Side-chain replacements in a minibinder for a Rhodococcus AraC family regulator

The target is an AraC family transcriptional regulator from Rhodococcus, possibly a single domain of it.

Target sequence: MTFTVVKAEPCLVGGFVVPGAEPGVFGESGDLTDFTLERLRLRKIRDLMAVFTCHPRVGWSAVFGYRLDDPDDLETGDSMIRVGERYAARFVPDGPSPDLYKDLWRQVEMAEKEGVINRAYTQELAVIPERGEPVLYISVV

Starting binder sequence: MSLAEIIAISLIHAYENKIDDEKQLEEHIKNQLELGKKVTEDKKLSDEVKEDIYERIKEYVSEEFLKAVKKILKKYS

Predicted starting complex, target first:
């Protein structure tokens, strides 16, 4: 289990809304997520980002897409979401795994169960580069 | 999730993130319809599905936004 608490800087993410996508939960919105990821791949978007947001009125949803440095670069029809400045536990892979992304979420689950992080349950950011290792930013109190 | 539920949540997201350009909103709807039709049993945007969408969003969005959505969805089936 490998994480560091950081003051994460704000960023913008553009992409597709995936209704019902809950962070760290695989299967329930799996088909919708899988089709969304395929659409991003077809657009040659290879360095992926995912923002999971808990909406008080509709529950969890996610934006799967790309880092957006200039709001004007947003593709027509894509959604844009701002990830605000906040304290986050930055999780990195801590060993080999057939699925590093799922392993990161396992680390987050263990960290919370052990009480070493106190999750805010606001926004979670996943950074999934084509080359290199994925990183999770988990919002903490 | 039904097609209506997927589109309704997508529209509430668009409203909250201030997609206020009609062209941008229509392209967003097209993207989310394509996605929803691939993953649901509802392969058609029937009048029944459209009415379900309107009912789901009407308490969360402005009347102006709802009007724009109705105008756009009339173009699709």
């Amino acid at each position: 289990m490998t994480f560091t608490v950081v003051k994460a800087e704000p960023c913008l993410v553009g992409g597709f809304v995936v209704p019902g996508a809950e962070p760290g939960v695989f299967g329930e919105s799996g088909d919708l997520t899988d089709f969304t990821l395929e659409r991003l791949r077809l657009r040659k978007i290879r360095d992926l980002m995912a923002v999971f947001t808990c909406h008080p009125r509709v529950g969890w949803s996610a934006v799967f897409g790309y880092r957006l440095d200039d709001p004007d670069d947003l593709e027509t029809g894509d959604s844009m979401i701002r990830v605000g400045e906040r304290y986050a536990a930055r999780f990195v892979p801590d060993g080999p795994s057939p699925d590093l992304y799922k392993d990161l979420w396992r680390q987050v689950e263990m960290a919370e169960k052990e009480g070493v992080i106190n999750r805010a349950y606001t926004q979670e950011l996943a950074v999934i580069p084509e080359r290199g290792e994925p990183v999770l930013y988990i919002s903490v109190v | 999730m039904s097609l209506a539920e997927i589109i309704a949540i997508s529209l509430i997201h668009a409203y909250e993130n201030k997609i206020d350009d009609e062209k941008q909103l229509e392209e967003h709807i097209k993207n989310q319809l394509e996605l929803g039709k691939k993953v649901t049993e509802d392969k058609k945007l029937s009048d029944e599905v459209k009415e379900d969408i309107y009912e789901r969003i009407k308490e969360y969005v402005s009347e102006e936004f709802l009007k724009a959505v109705k105008k756009i969805l009339k173009k699709y089936s």

All structures here are models, and every effect on binding is a computed estimate that has not been tested experimentally.

The first variant is Q24→L, in binder helix 2, where the glutamine only grazes target L74, T76, G77 and D78. Scored against the starting sequence, its predicted binding is far worse. The model finds no reliable placement for the binder, so there are no new contacts to inspect. Leucine cannot hydrogen bond through its side chain and may suit this largely polar stretch poorly.

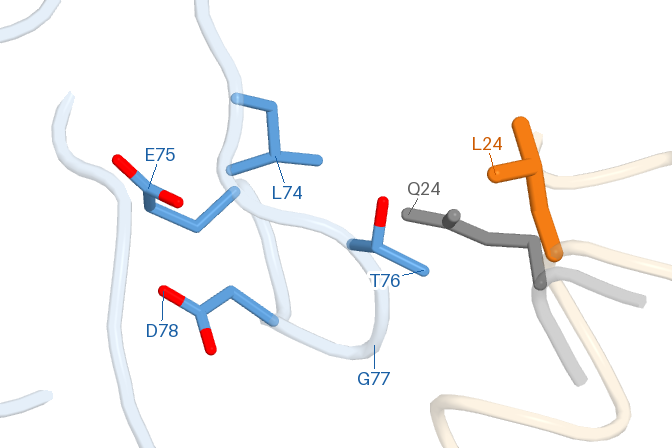
Q24→L beside target residues L74 to D78, with the old side chain gray, the new one orange and the target's residues blue. Each close-up shows one of several predicted models, with close polar atoms joined by dashes; a bond that most other predictions lack is treated as absent in the text.

Next, H13→F in helix 1 comes with E27→K in helix 2. The histidine rests on target V17, and the glutamate on target T76 and G77. On this prediction, the pair would make binding stronger. F13 keeps V17 and adds target S61 and V63, while K27 has the same neighbors as before. The phenyl ring plausibly covers these strand residues better, and lysine may suit the nearby acidic target D78, but their contributions cannot be separated. Both enter the parent sequence, the best design so far, on which each new variant is built.

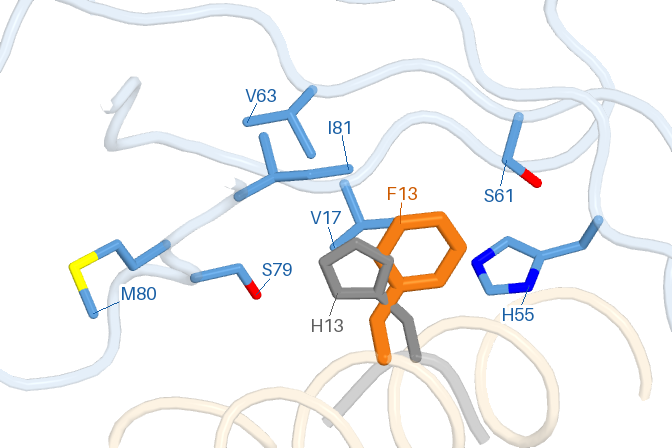
H13→F with target V17, S61, V63 and their neighbors.

K27→L replaces that lysine, which lies against target T76 and G77. Placed in the parent sequence, it shifts predicted binding unfavorably. Leucine touches the same residues, but binder N17 loses a hydrogen bond to the target M80 backbone, while binder N31 gains others. The local contacts do not explain the drop, though the lost positive charge may matter. K27 stays.

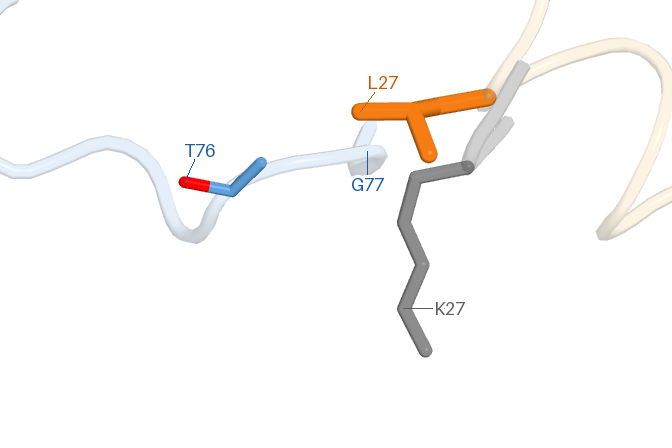
K27→L next to target T76 and G77.

D20→N and Q24→N arrive together. Binder D20 is a loop residue with no steady target contact, and Q24 now leans on target T76. For this pair, modeled binding improves. N20 still has no lasting partner, whereas N24 keeps T76 and adds a hydrogen bond to the target G77 backbone. The shorter amide seems well placed for this loop, although removing the charge at position 20 could also contribute. Both are carried forward.

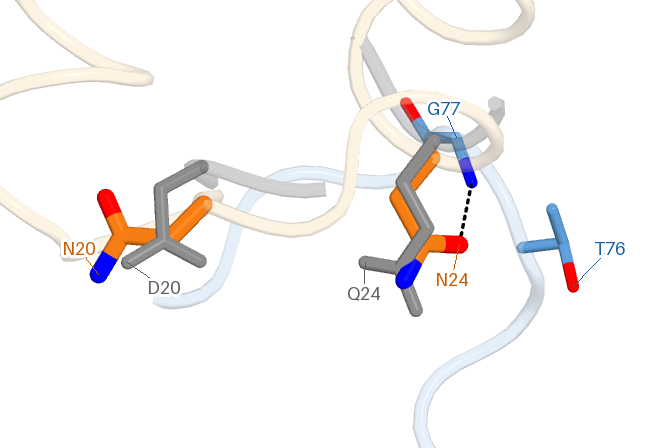
Q24→N and D20→N, with target T76 and G77.

The following variant combines Q32→F in helix 2 with E59→Q in helix 3. Binder Q32 hydrogen bonds to the backbone of target V17, and E59 just brushes target R57. With the parent sequence as the baseline, these lower predicted affinity sharply. F32 touches V17 without the hydrogen bond, Q59 has no steady contact, and binder I6 loses target P19 and L32. Leaving a strand backbone group without its polar partner is a likely cost, but the lost charge near R57 may share the blame. Neither is kept.

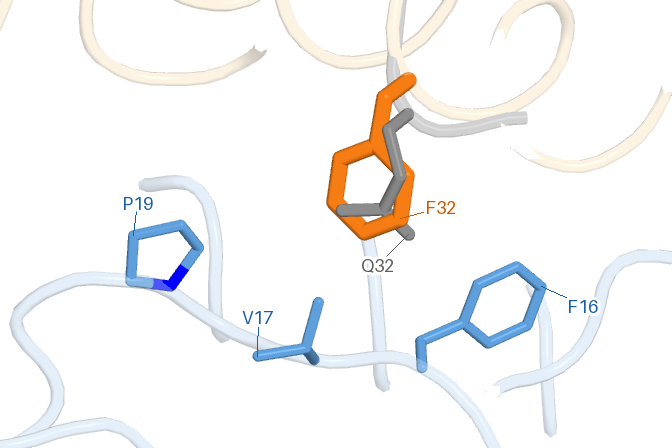
Q32→F near target F16, V17 and P19.

F13→L, N24→S and K27→D are tried as a set. In the parent sequence, F13 covers target V17, S61, V63 and I81, N24 touches target T76 and bonds to the G77 backbone, and K27 lies along T76 and G77. The expected effect on affinity is strongly detrimental. L13 touches only target H55, S24 loses steady contact, and D27 retains only T76. Binder H28 also loses its hold on G77. The strand patch and the loop both appear less well held, so no one replacement can be singled out, and the set is dropped.

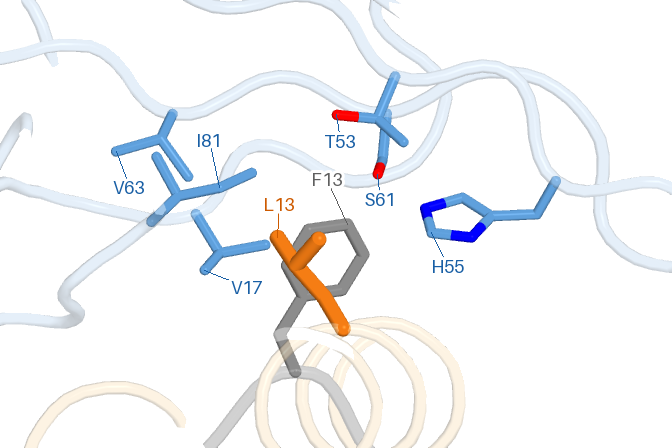
F13→L among target V17, H55, S61, V63 and I81.

Another set is S10→K, F13→S and H28→Y. Binder S10 sits at the fringe of target V17 and P19, F13 covers the strand patch, and H28 touches target G77 and hydrogen bonds to its backbone. This variant is judged much worse than the parent sequence in predicted binding, and it yields no trustworthy docked structure. Serine removes most of the nonpolar surface at position 13, while lysine and tyrosine add bulk near the target. Any of these might be responsible, and none is retained.

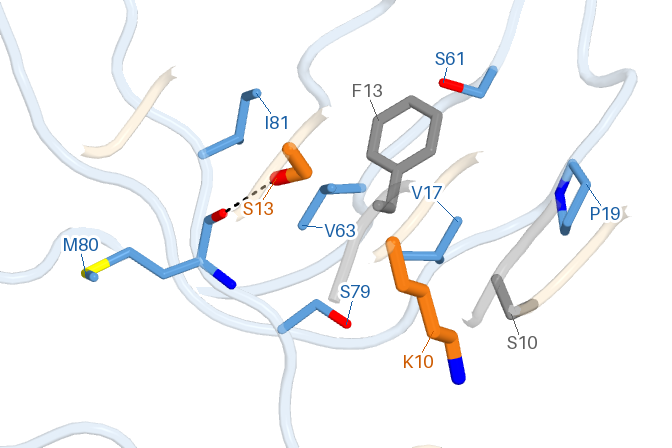
F13→S and S10→K, with target V17, P19, S61, V63 and I81.

N24→E and Q32→N change residues that hydrogen bond to the target backbone, at G77 and V17 respectively. The prediction is that they would make binding far weaker. No dependable binding arrangement emerges, so any explanation is tentative. Glutamate brings a negative charge near target D78 and cannot donate a hydrogen bond as an amide does, and asparagine may be too short to reach V17. The parent sequence is unchanged.

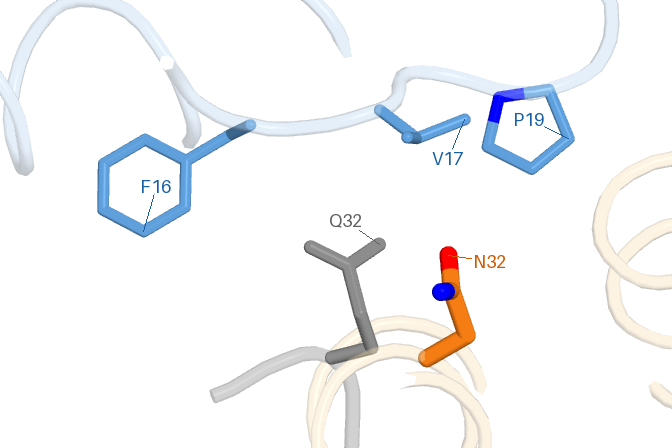
Q32→N beside target F16, V17 and P19.

Y60→F in helix 3 is accompanied by A68→E in helix 4 and S77→Q at the binder's C-terminus. The tyrosine lies against target R57, and the other two have no regular target contact. In the parent sequence, they shift computed binding favorably. F60 touches target H55 and V58 as well as R57, while E68 and Q77 remain off the interface. Losing the hydroxyl may let the ring settle more closely, though no variant isolates that effect. All three are adopted.

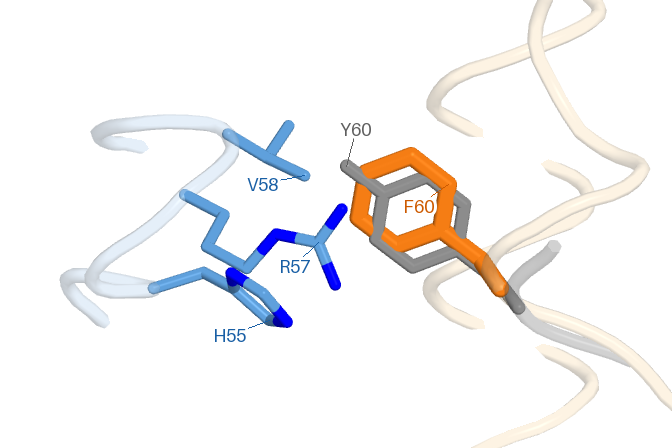
Y60→F with target H55, R57 and V58.

D21→S alters a binder loop residue just before helix 2 that makes no steady contact with the target. Here, predicted binding improves. Serine makes no lasting contact either, so the interface does not explain the gain. Reduced negative charge or a change in how the loop leads into the helix could be involved. S21 joins the parent sequence.

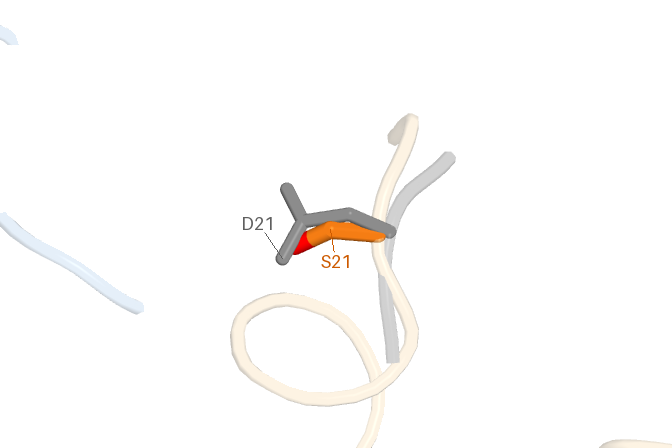
D21→S, with no target residue close enough to be drawn.

L35→I changes a helix 2 residue that nestles against L32 and F35 on a target helix. Relative to the parent sequence, it greatly lowers expected affinity. I35 keeps target L32 but trades F35 for F16, and binder N31 loses its backbone hydrogen bond to target R39. Both side chains are hydrophobic and the same size, so shape is the likely issue: isoleucine branches closer to the backbone, which changes its reach and suits a helix less well. Leucine stays.

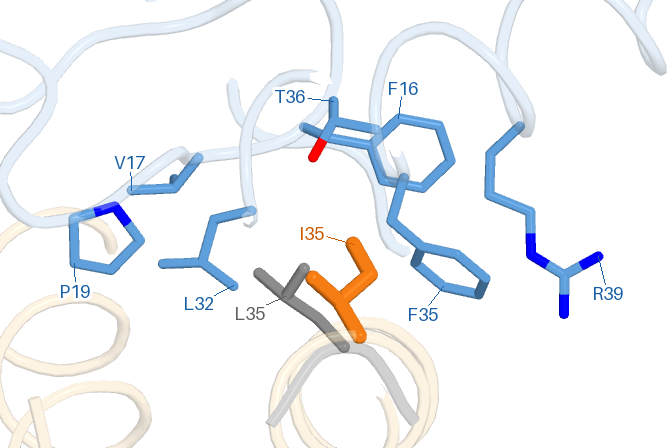
L35→I among target F16, L32, F35 and R39.

I9→K puts a charged residue in helix 1 where isoleucine touches target P19 and V58. No appreciable effect on affinity is expected. K9 touches the same residues, and binder I6 picks up P19. The methylene groups of lysine can probably supply the nonpolar contact while its charged tip stays in solvent. With no gain, the parent sequence keeps I9.

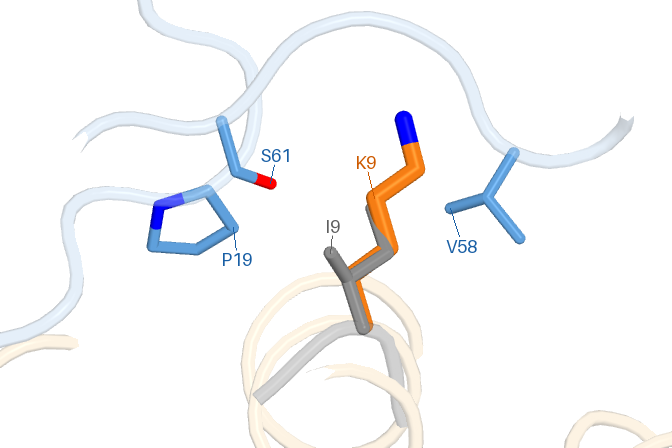
I9→K near target P19, V58 and S61.

N17→F enlarges a binder residue that only skims target M80 and I81. Against the parent sequence, its modeled binding is judged far worse. F17 lands on target T53 and H55, while binder F13 moves toward H55 and V58 and loses V17, V63 and S79. The new ring seems to displace F13 from its patch, so added hydrophobic contact comes at the expense of an existing fit. N17 is retained.

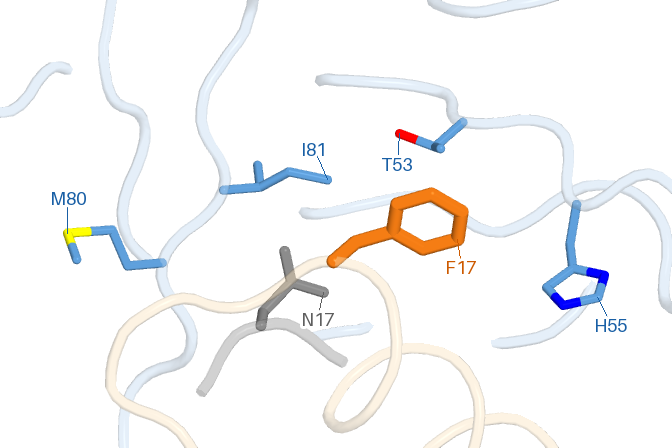
N17→F with target T53, H55, M80 and I81.

N31→F and E34→Q both fall in helix 2. Binder N31 touches target F16 and makes a backbone hydrogen bond to target R39, and E34 forms a salt bridge with that arginine. On this prediction, binding would be much weaker. F31 still meets F16 but lacks the bond to R39, and Q34 offers only a neutral hydrogen bond in place of the salt bridge. Binder K23 and H28 also lose packing against the target loop. A looser hold on R39 and crowding by the ring are both plausible causes. The pair is discarded.

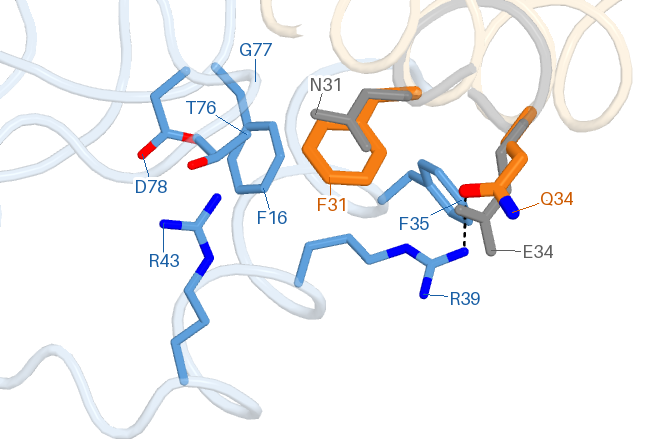
N31→F and E34→Q near target F16, F35 and R39.

S10→M is paired with H28→D. The serine makes only glancing contact with target V17 and P19, while the histidine touches V17 and G77 and bonds to the G77 backbone. Together they shift predicted binding very unfavorably. M10 reaches V17, but D28 gives up the histidine's contacts for a hydrogen bond to target S79, and binder N31 loses target F16 and R39. Aspartate probably cannot span strand and loop as the ring does, though the bulkier methionine may also disturb the fit. Neither is carried forward.

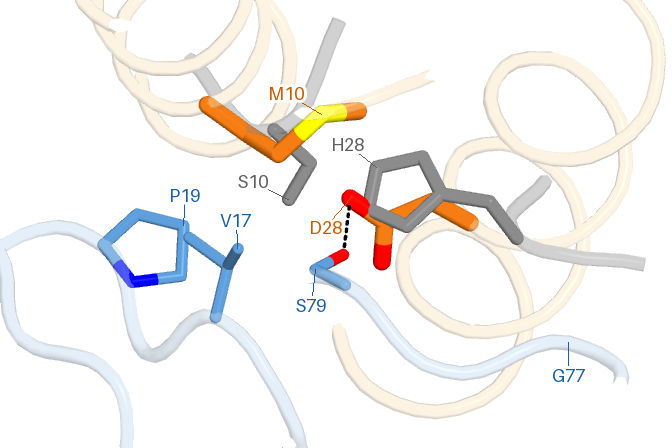
H28→D and S10→M, with target V17, P19, G77 and S79.

K23→F and K38→P replace helix 2 lysines that rest on target T76 and F35, respectively. With these, computed binding worsens greatly. F23 only grazes target D78. P38 still touches F35, but binder L35 loses target L32 and binder N31 loses its bond to R39. Proline lacks the backbone NH that a helix needs and may distort this segment, although the change at position 23 could contribute too. Both lysines stay.

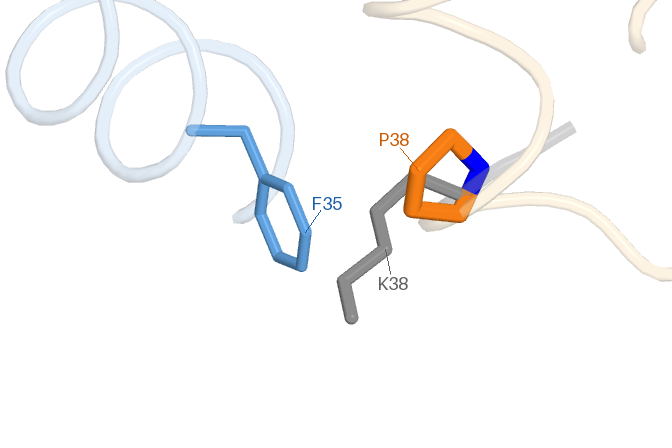
K38→P beside target F35.

The best design overall carries H13→F, D20→N, D21→S, Q24→N, E27→K, Y60→F, A68→E and S77→Q. It is predicted to bind far better than the starting sequence, and its interface is modeled with confidence.

Final binder sequence: MSLAEIIAISLIFAYENKINSEKNLEKHIKNQLELGKKVTEDKKLSDEVKEDIYERIKEFVSEEFLKEVKKILKKYQ

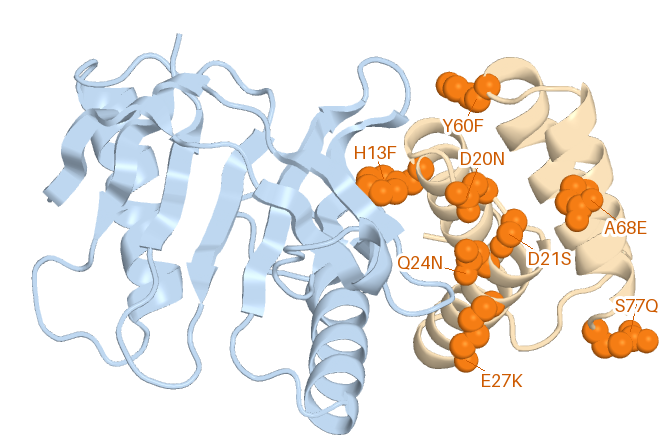
The whole final complex, with the target pale blue, the binder pale orange and side chains that differ from the start as orange spheres.

For this target, the predictions favor a few well-fitted nonpolar side chains surrounded by polar ones. Binder F13 covers target V17, S61, V63, S79 and I81, binder F60 meets target H55, R57 and V58, and binder L35 fits against target L32 and F35. Position 9 tolerates either isoleucine or lysine. Along the target's T76 and G77 loop, the favored binder residues are K23, N24, K27 and H28, with the histidine bonding to the backbone. Binder Q32 supplies a hydrogen bond to the target V17 backbone, N31 engages target F16 and R39, and E34 and E59 form salt bridges with target R39 and R57. Many of these preferences rest on combined replacements and are correspondingly less certain.

The clearest things to avoid, from single replacements, are leucine at binder positions 24 or 27, isoleucine at 35 and phenylalanine at 17. The combined variants also argue against smaller side chains at 13, acidic residues facing the target loop, loss of the glutamine at 32 and proline within helix 2.